# Fitting an antibody Fv to the phosphomevalonate dehydratase small subunit

The starting design is an antibody Fv that sits across a largely helical surface of its target, the small subunit of phosphomevalonate dehydratase.

Target: MRIAGRPVSEGVARGQVLLSREPITFFGGVDPKTSEVVEPSHPLKGEKLAGKILVFPHSKGSTVGSYVLLRMAKRGVAPAGVVTVRPDEVVIIGCIISGIPSMTGIDEASLGKIRPGSLAEIRVGRSHAELVLYE

Starting design: VH: EVQLVQSGAEVKKPGESLKISCKGSGYSPLDLIIGWVRQMPGKGLEWMGIIIPIVNYIRYSPSFQGQVTISADKSITTAYLQWSSLKASDTAMYYCARGFLPGYYPYWGQGTLVTVSS VL: DIVMTQTPLSSPVTLGQPASISCRSSQSLQYDEFISILSWLQQRPGQPPRLLIYDATNRYSGVPDRFSGSGAGTDFTLKISRVEAEDVGVYYCMQSFDGNRTFGGGTKVEIK

Modelled complex:
């Protein structure tokens, strides 16, 4: 299955999909040292973002969440790729300055079609981006 | 070195449209965020909004939402600030600033003076 | 919005003497134990703003070492150790901790 979107940060990466239908709070909700989701009651609480293709609707909370993404990247624990439904400043800035492949603007209905934990490849070029899902 | 050059001063009448520009010396990864700042005569600085041109992400400060349009060209080297119908209260100096983090804007344009009078 | 309050509004100083400018935010700008997301800008008469300090304490490239930033959380200070004639102008603090950037009201530094 291929899901089209808009490019945010160029690159190609593979990883297991980590899917949330709920927004993610990076500042205060993700530990930048381990990449673990620590936000209370979040569906991904306890999961590590490191090496995953993270798919979620958008971020919430402080725009300094971009620095959380940067710290994870500097520590080698960042997501391998990031996919969002709608663009937000946290993901856009954080992924670009961290060199994390990223795309946005996917159809929200696509979240329901993605099998959690499936292997995926994010492919982000200058003018187009796609998420390729493997069984 | 990154340099920001803004379009020249404008003298306009109320009700006229206007589009002013801010051109960088080329695309750079460090040109992620372009902001517009207003300074009314004798007053302080006010953020109007930002654009991240690579994805056409725009965020207006609440007091400027619906008052102006921020845009960028497809080459992402030039950002624009635009009014559909100028008011006398739009008389101000307008600066563009460029940076790569939310609070880090090392590059500033020279300013564009907009004068709106009958 | 995060409200930024600067004091004093005007700081007349004798040439060669220190100046100190205060900025207070309505909520914490603390990102981590070392970094607060606050910038200081200088605007000389008739000129655009110029970045002096970022992350509360870090001098931007080319800024003289007589400028220093301190503080964390909600209370910040810009110091000029010995005011020179070219330091005349208006100084602004700026937060970008939430999505809406806001400036302080400005502090005018002038030679008396």
């Amino acid at each position: 299955m291929r899901i089209a979107g808009r490019p945010v940060s160029e690159g190609v990466a593979r990883g297991q999909v980590l899917l949330s239908r709920e927004p993610i709070t990076f500042f205060g909700g993700v530990d930048p040292k381990t990449s673990e989701v620590v936000e209370p009651s979040h569906p991904l609480k306890g999961e590590k973002l490191a090496g995953k293709i993270l798919v979620f609707p958008h971020s919430k909370g402080s725009t300094v969440g971009s620095y959380v993404l940067l710290r994870m990247a500097k520590r080698g624990v960042a997501p391998a790729g990031v996919v969002t439904v709608r663009p937000d400043e946290v993901v856009i800035i954080g992924c670009i300055i961290s060199g994390i492949p990223s795309m946005t603007g996917i159809d929200e209905a696509s979240l329901g079609k993605i099998r959690p934990g499936s292997l995926a490849e994010i492919r982000v070029g200058r003018s187009h981006a796609e998420l390729v899902l493997y069984e | 070195e990154v340099q920001l050059v803004q379009s020249g001063a404008e003298v306009k009448k109320p009700g006229e449209s206007l589009k002013i520009s801010c051109k960088g010396s080329g695309y750079s990864p460090l040109d992620l965020i372009i902001g517009w700042v207003r300074q009314m005569p004798g007053k302080g600085l006010e953020w109007m909004g930002i654009i991240i041109p690579i994805v056409n992400y725009i965020r207006y400060s609440p007091s400027f939402q619906g008052q102006v349009t921020i845009s960028a060209d497809k080459s992402i080297t030039t950002a624009y600030l635009q009014w559909s119908s100028l008011k006398a209260s739009d008389t101000a100096m307008y600066y563009c600033a460029r940076g790569f983090l939310p609070g880090y804007y090392p590059y500033w344009g020279q300013g564009t003076l907009v004068t709106v009078s009958s | 919005d995060i409200v930024m309050t600067q004091t004093p509004l005007s700081s007349p100083v004798t040439l060669g003497q220190p100046a100190s400018i205060s900025c207070r935010s309505s909520q914490s700008l603390q990102y981590d134990e070392f970094i607060s997301i606050l910038s200081w800008l200088q605007q000389r008469p008739g000129q655009p703003p110029r970045l002096l300090i970022y992350d509360a304490t870090n001098r931007y490239s080319g800024v003289p070492d007589r400028f220093s930033g301190s503080g964390a959380g909600t209370d910040f200070t810009l110091k000029i150790s010995r005011v020179e004639a070219e330091d005349v102008g208006v100084y602004y603090c700026m937060q970008s901790f939430d999505g809406n950037r806001t400036f302080g009201g400005g502090t005018k530094v002038e030679i008396k």

All structures and outcomes here are computed predictions, unverified by experiment. Numbering runs sequentially along each chain.

The heavy chain covers a hydrophobic patch formed by target Ile92, Ile93, Ile96 and Ile97. The light chain lies against target Phe27, Val64 and Tyr67 and forms salt bridges with target Arg71 and Glu89. Each step modifies the incumbent, the best design so far.

## The aromatic contacts and the isoleucine patch

Step 1 combines heavy-chain Pro102Arg with light-chain Tyr31Phe. The proline touches target Tyr67 and Ile93; the tyrosine contacts target Phe27, Val64, Tyr67 and Arg71 and hydrogen-bonds to the target backbone. The predicted verdict is essentially unchanged binding, so the incumbent stays. Phenylalanine keeps the packing but loses the hydrogen bonding, while arginine bonds to the backbone of target Tyr67. The hydroxyl may be dispensable, or the changes may offset each other.

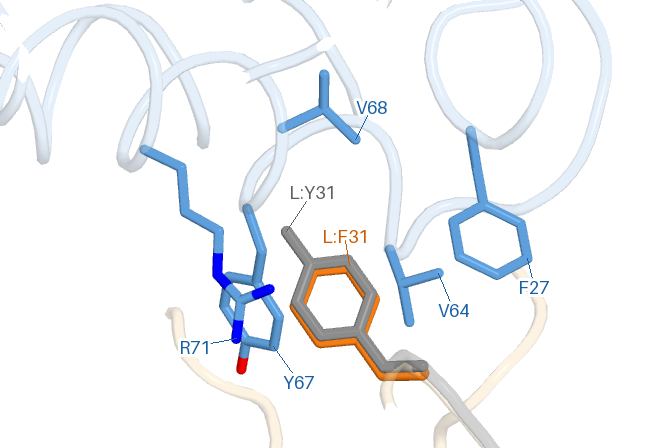
Light-chain Tyr31Phe, with the old side chain gray, the new one orange, and target Phe27, Val64, Tyr67, Val68 and Arg71 blue. Each close-up shows one of several predicted models, with close polar atoms joined by dashes; the text follows the consensus of the predictions, so the two can differ.

Step 2 introduces heavy-chain Ile52Asn and light-chain Phe97Thr. The isoleucine rests on target Ile92 and Ile93, the phenylalanine on target Phe27 and Val64. Under this variant, interaction is predicted to be strongly disfavoured. No reliable binding geometry emerges, plausibly because two hydrophobic contacts are handed to polar side chains.

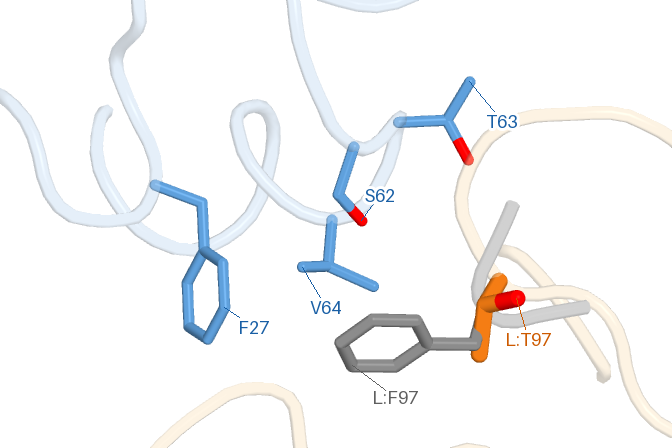
Light-chain Phe97Thr beside target Phe27, Ser62, Thr63 and Val64.

Step 3 makes heavy-chain Leu32Val and Tyr57His with light-chain Asp32Arg. The leucine touches target Ile96, the tyrosine covers target Pro87, Asp88, Glu89 and Ile92, and the aspartate pairs with target Arg71. If we introduce these substitutions, we expect much looser binding. The variant cannot be placed with confidence. Turning a salt bridge into a meeting of two arginines is a likely cause, although the smaller heavy-chain residues may contribute.

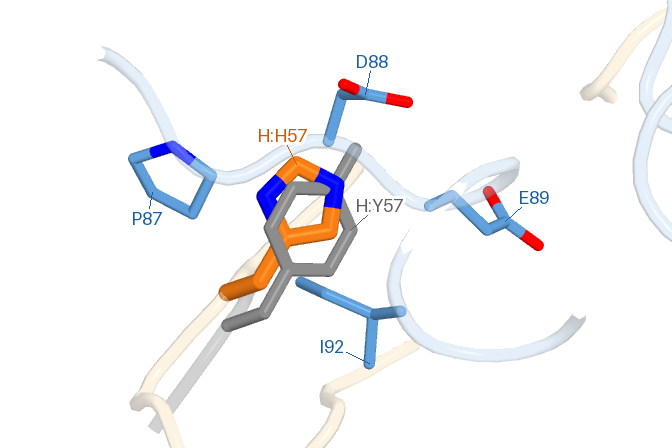
Heavy-chain Tyr57His beside target Pro87, Asp88, Glu89 and Ile92.

Step 4 joins heavy-chain Ile52Lys to light-chain Phe97Thr and Arg101Tyr. The first two positions supply the packing described in step 2, and the arginine pairs with target Glu89. The variant behaves in the model as a severely compromised binder. Its contacts are uncertain, but putting charge against isoleucines, removing a ring and giving up a salt bridge could each be costly.

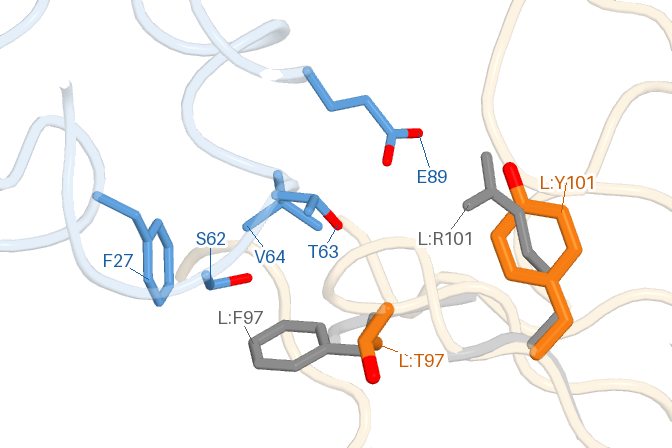
Light-chain Phe97Thr and Arg101Tyr with target Phe27, Ser62, Thr63, Val64 and Glu89.

Step 5 tries light-chain Tyr31Trp and Ile37Leu, where both original residues contact target Val64 and Tyr67. With this pair, the binder is expected to bind less tightly. Leucine keeps the same partners, and tryptophan adds packing against target Val68 but loses the tyrosine's backbone hydrogen bonding. Since step 1 tolerates that loss, altered shape at either position may matter more.

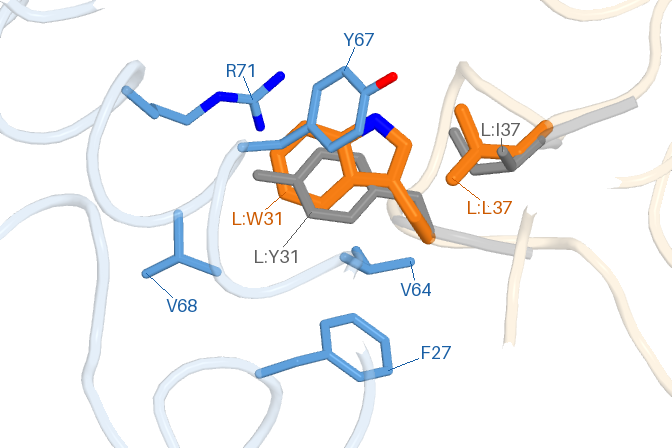
Light-chain Tyr31Trp and Ile37Leu among target Phe27, Val64, Tyr67, Val68 and Arg71.

Step 6 pairs heavy-chain Ile52Asn and Pro102Thr, replacing two residues that meet target Ile93. Once these are made, the binder is predicted to grip far more loosely than the incumbent, and no dependable pose results. Polar groups probably suit this nonpolar patch poorly, and losing proline may also loosen the loop.

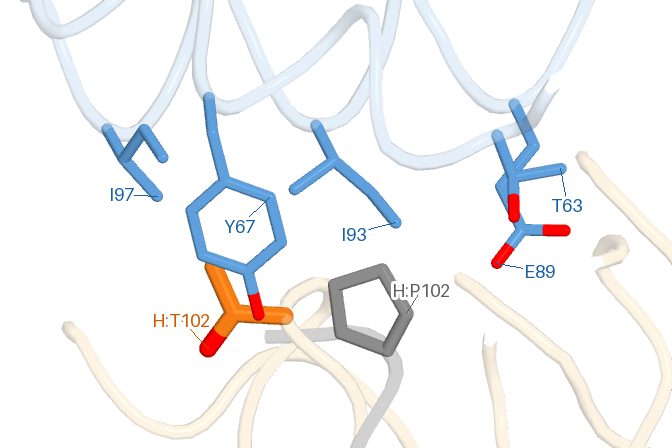
Heavy-chain Pro102Thr near target Thr63, Tyr67, Glu89, Ile93 and Ile97.

Step 7 makes heavy-chain Ile50Arg, Val55Ala and Phe100Asn. The valine contacts target Val8 and Ile92, whereas the isoleucine only grazes target Glu89 and the phenylalanine brushes target Ile93 and Ile97. The computed verdict is greatly reduced binding. Without a trustworthy structure, we can only suggest that these hydrophobic residues cover the patch's rim or support the binding loops.

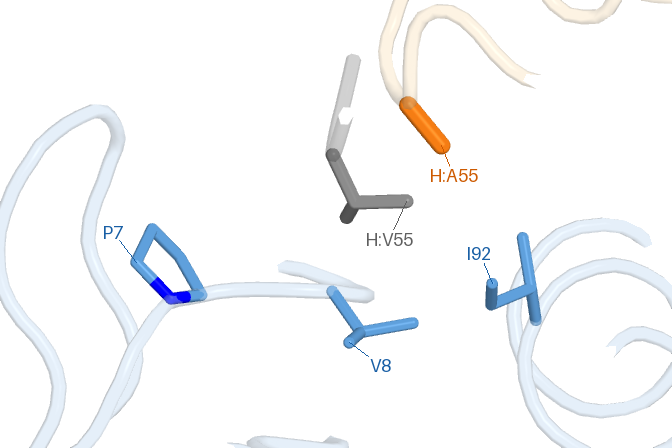
Heavy-chain Val55Ala beside target Pro7, Val8 and Ile92.

Step 8 combines heavy-chain Ile52Trp with light-chain Tyr31Leu and Asp32Glu. The isoleucine sits on target Ile92 and Ile93, and both light-chain residues engage target Arg71. Under this variant, modelled interaction is disfavoured. Glutamate preserves the salt bridge, but leucine loses the backbone hydrogen bonding and the contact with target Arg71. Tryptophan extends to target Glu89, while heavy-chain Val55 leaves target Val8. The missing tyrosine ring or the added bulk could be responsible.

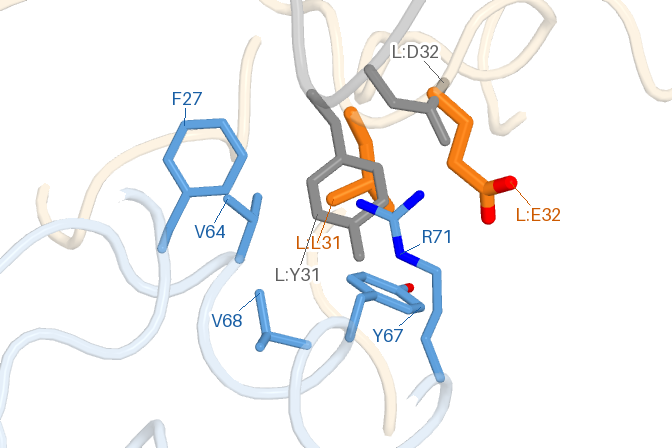
Light-chain Tyr31Leu and Asp32Glu with target Phe27, Val64, Tyr67, Val68 and Arg71.

Step 9 introduces heavy-chain Leu32Met and Pro102Val with light-chain Phe97Asn. On the target, the leucine touches Ile96, the proline Tyr67 and Ile93, and the phenylalanine Phe27 and Val64. If we make all three, we see much looser predicted binding, with no credible pose. Every variant lacking light-chain Phe97 fares this way, suggesting that its ring matters, though it is never changed alone.

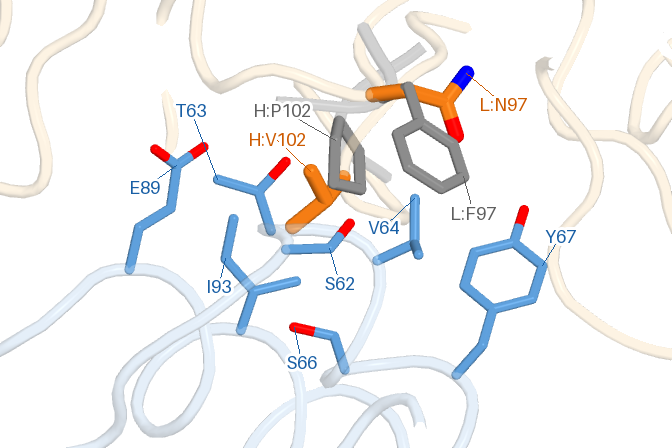
Light-chain Phe97Asn and heavy-chain Pro102Val near target Ser62, Thr63, Val64, Tyr67 and Ile93.

## The loop positions beside the contacts

Step 10 makes light-chain Ile35Thr and Asn100Pro, still on the starting design. Neither original residue touches the target consistently. The variant behaves computationally as an improved binder and becomes the incumbent. The new residues also lack stable contacts, but light-chain Asp98 now rests against target Ser62. Proline may steady that loop by restricting its backbone, although the threonine could also contribute.

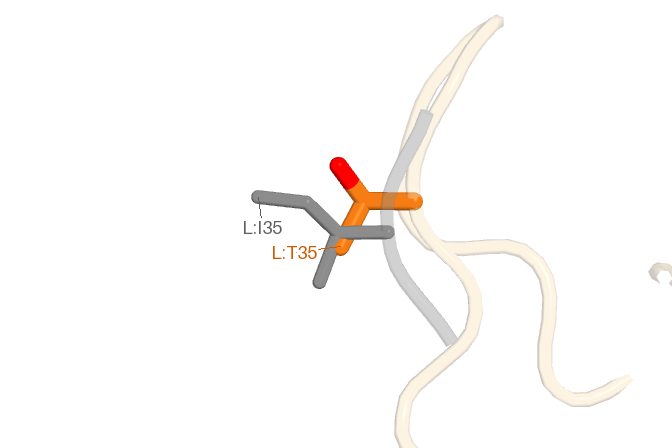
Light-chain Ile35Thr, with no target residue near enough to draw.

Step 11 adds heavy-chain Pro53Met and light-chain Phe34Asp and Thr57Ser, all at positions without lasting target contact. With these, the binder is expected to bind more tightly, and all three are carried forward. The contacts change elsewhere. Heavy-chain Pro29 and Leu30 replace heavy-chain Leu32 against target Ile96, and heavy-chain Arg59 gains a salt bridge to target Glu89. Heavy-chain Ile33 and Val55 release target Ile93 and Val8, respectively. The heavy-chain loops appear to resettle, but no single substitution can take the credit.

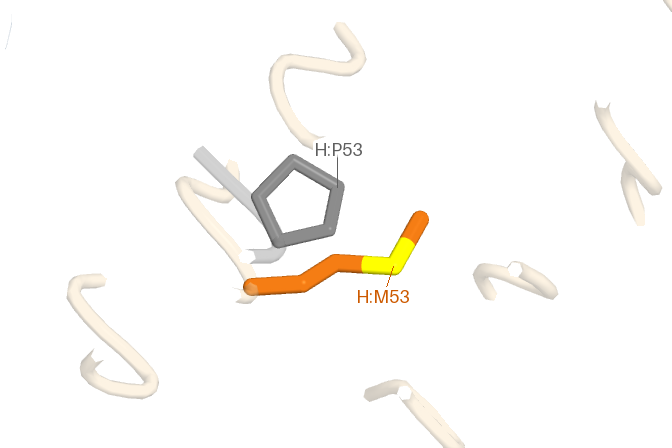
Heavy-chain Pro53Met, with no target residue within drawing range.

## Around target Tyr67 and Thr63

Step 12 tries heavy-chain Asn56Asp and Leu101Phe. The asparagine has no regular target partner, and the leucine touches target Tyr67. Once both are made, the predicted grip is about as tight as that of the incumbent, which stays. Phenylalanine contacts target Ile93 and Ile97 instead, while light-chain Tyr31 loses its packing on target Val64 and its bond to target Val68. These and other gains and losses may cancel.

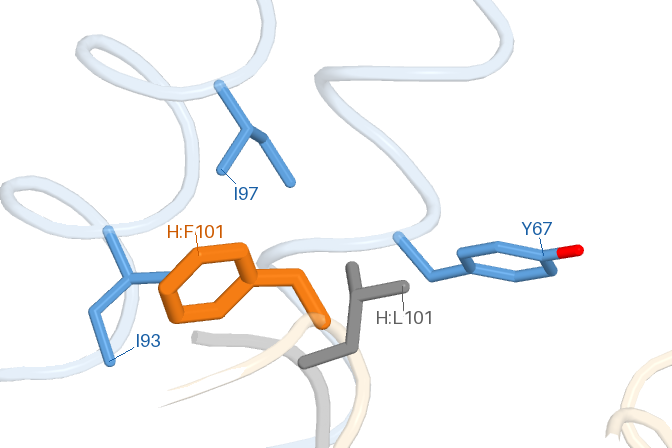
Heavy-chain Leu101Phe among target Tyr67, Ile93 and Ile97.

Step 13 combines light-chain Tyr31Trp and Ser96Leu. The tyrosine nestles among target Phe27, Val64, Tyr67 and Arg71 and bonds to the backbone of target Val68; the serine makes a backbone hydrogen bond to target Thr63. The modelled verdict is roughly unchanged binding, and neither substitution is kept. Tryptophan reaches target Pro32 and bonds to the backbone of target Val64, while leucine retains the serine's bond. Compared with step 5, this suggests that tryptophan's fit depends on its surroundings, or that light-chain Ile37Leu causes the earlier loss.

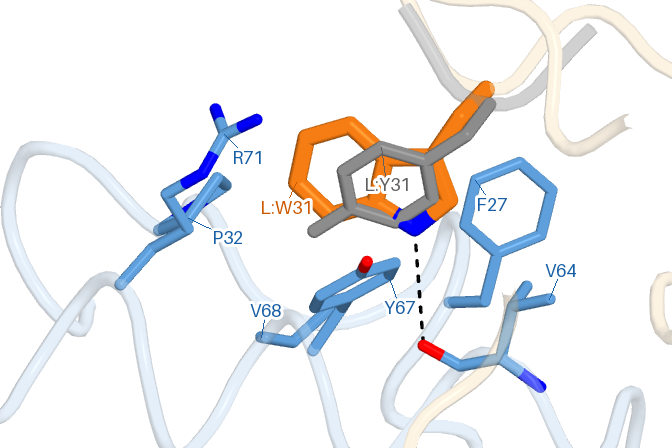
Light-chain Tyr31Trp among target Phe27, Pro32, Val64, Tyr67, Val68 and Arg71.

Step 14 makes light-chain Gln30Arg, Glu33Asp and Ser96Thr. The glutamine skims target Phe27, the glutamate has no persistent contact, and the serine bonds to target Thr63. Under this variant, predicted interaction is largely unaffected, so the incumbent stands. Arginine and aspartate remain peripheral, and threonine only brushes target Thr63 and Val64, suggesting that the serine's bond is not essential.

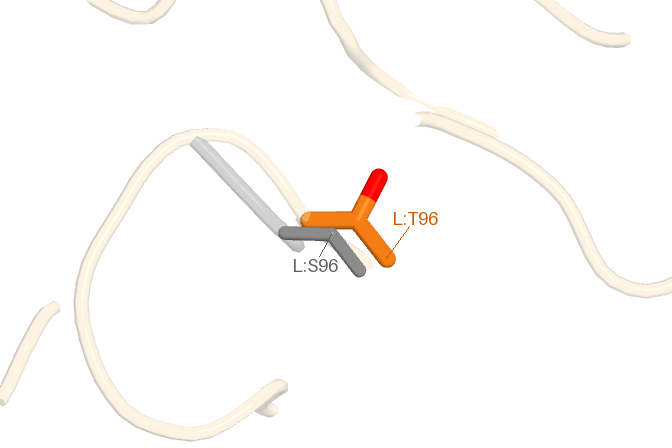
Light-chain Ser96Thr, with no target residue close enough to show.

## The whole interface

The best design is that of step 11, carrying heavy-chain Pro53Met and light-chain Phe34Asp, Ile35Thr, Thr57Ser and Asn100Pro. It is predicted to bind far better than the start, through a confidently modelled interface.

Final design: VH: EVQLVQSGAEVKKPGESLKISCKGSGYSPLDLIIGWVRQMPGKGLEWMGIIIMIVNYIRYSPSFQGQVTISADKSITTAYLQWSSLKASDTAMYYCARGFLPGYYPYWGQGTLVTVSS VL: DIVMTQTPLSSPVTLGQPASISCRSSQSLQYDEDTSILSWLQQRPGQPPRLLIYDASNRYSGVPDRFSGSGAGTDFTLKISRVEAEDVGVYYCMQSFDGPRTFGGGTKVEIK

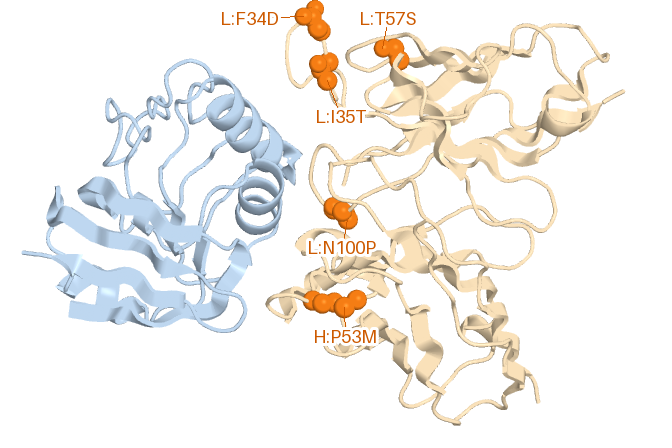
The final complex, with the target pale blue, the binder pale orange and side chains that differ from the start as orange spheres.

The predictions favour hydrophobic cover for the target's isoleucine patch, supplied by heavy-chain Ile52, Val55, Tyr57 and Phe100, with Pro29 and Leu30 of the same chain alongside. Against target Phe27 and Val64 they favour aromatic rings at light-chain positions 31 and 97. Charges should be complementary: an acid at light-chain 32 for target Arg71, and arginines at light-chain 101 and heavy-chain 59 for target Glu89.

Because substitutions come in groups, these individual preferences remain inferences. The predictions argue against polar residues at heavy-chain 52 or light-chain 97, and against positive charge facing target Arg71. They favour preserving the central contacts and varying the nearby loop positions that may help to present them.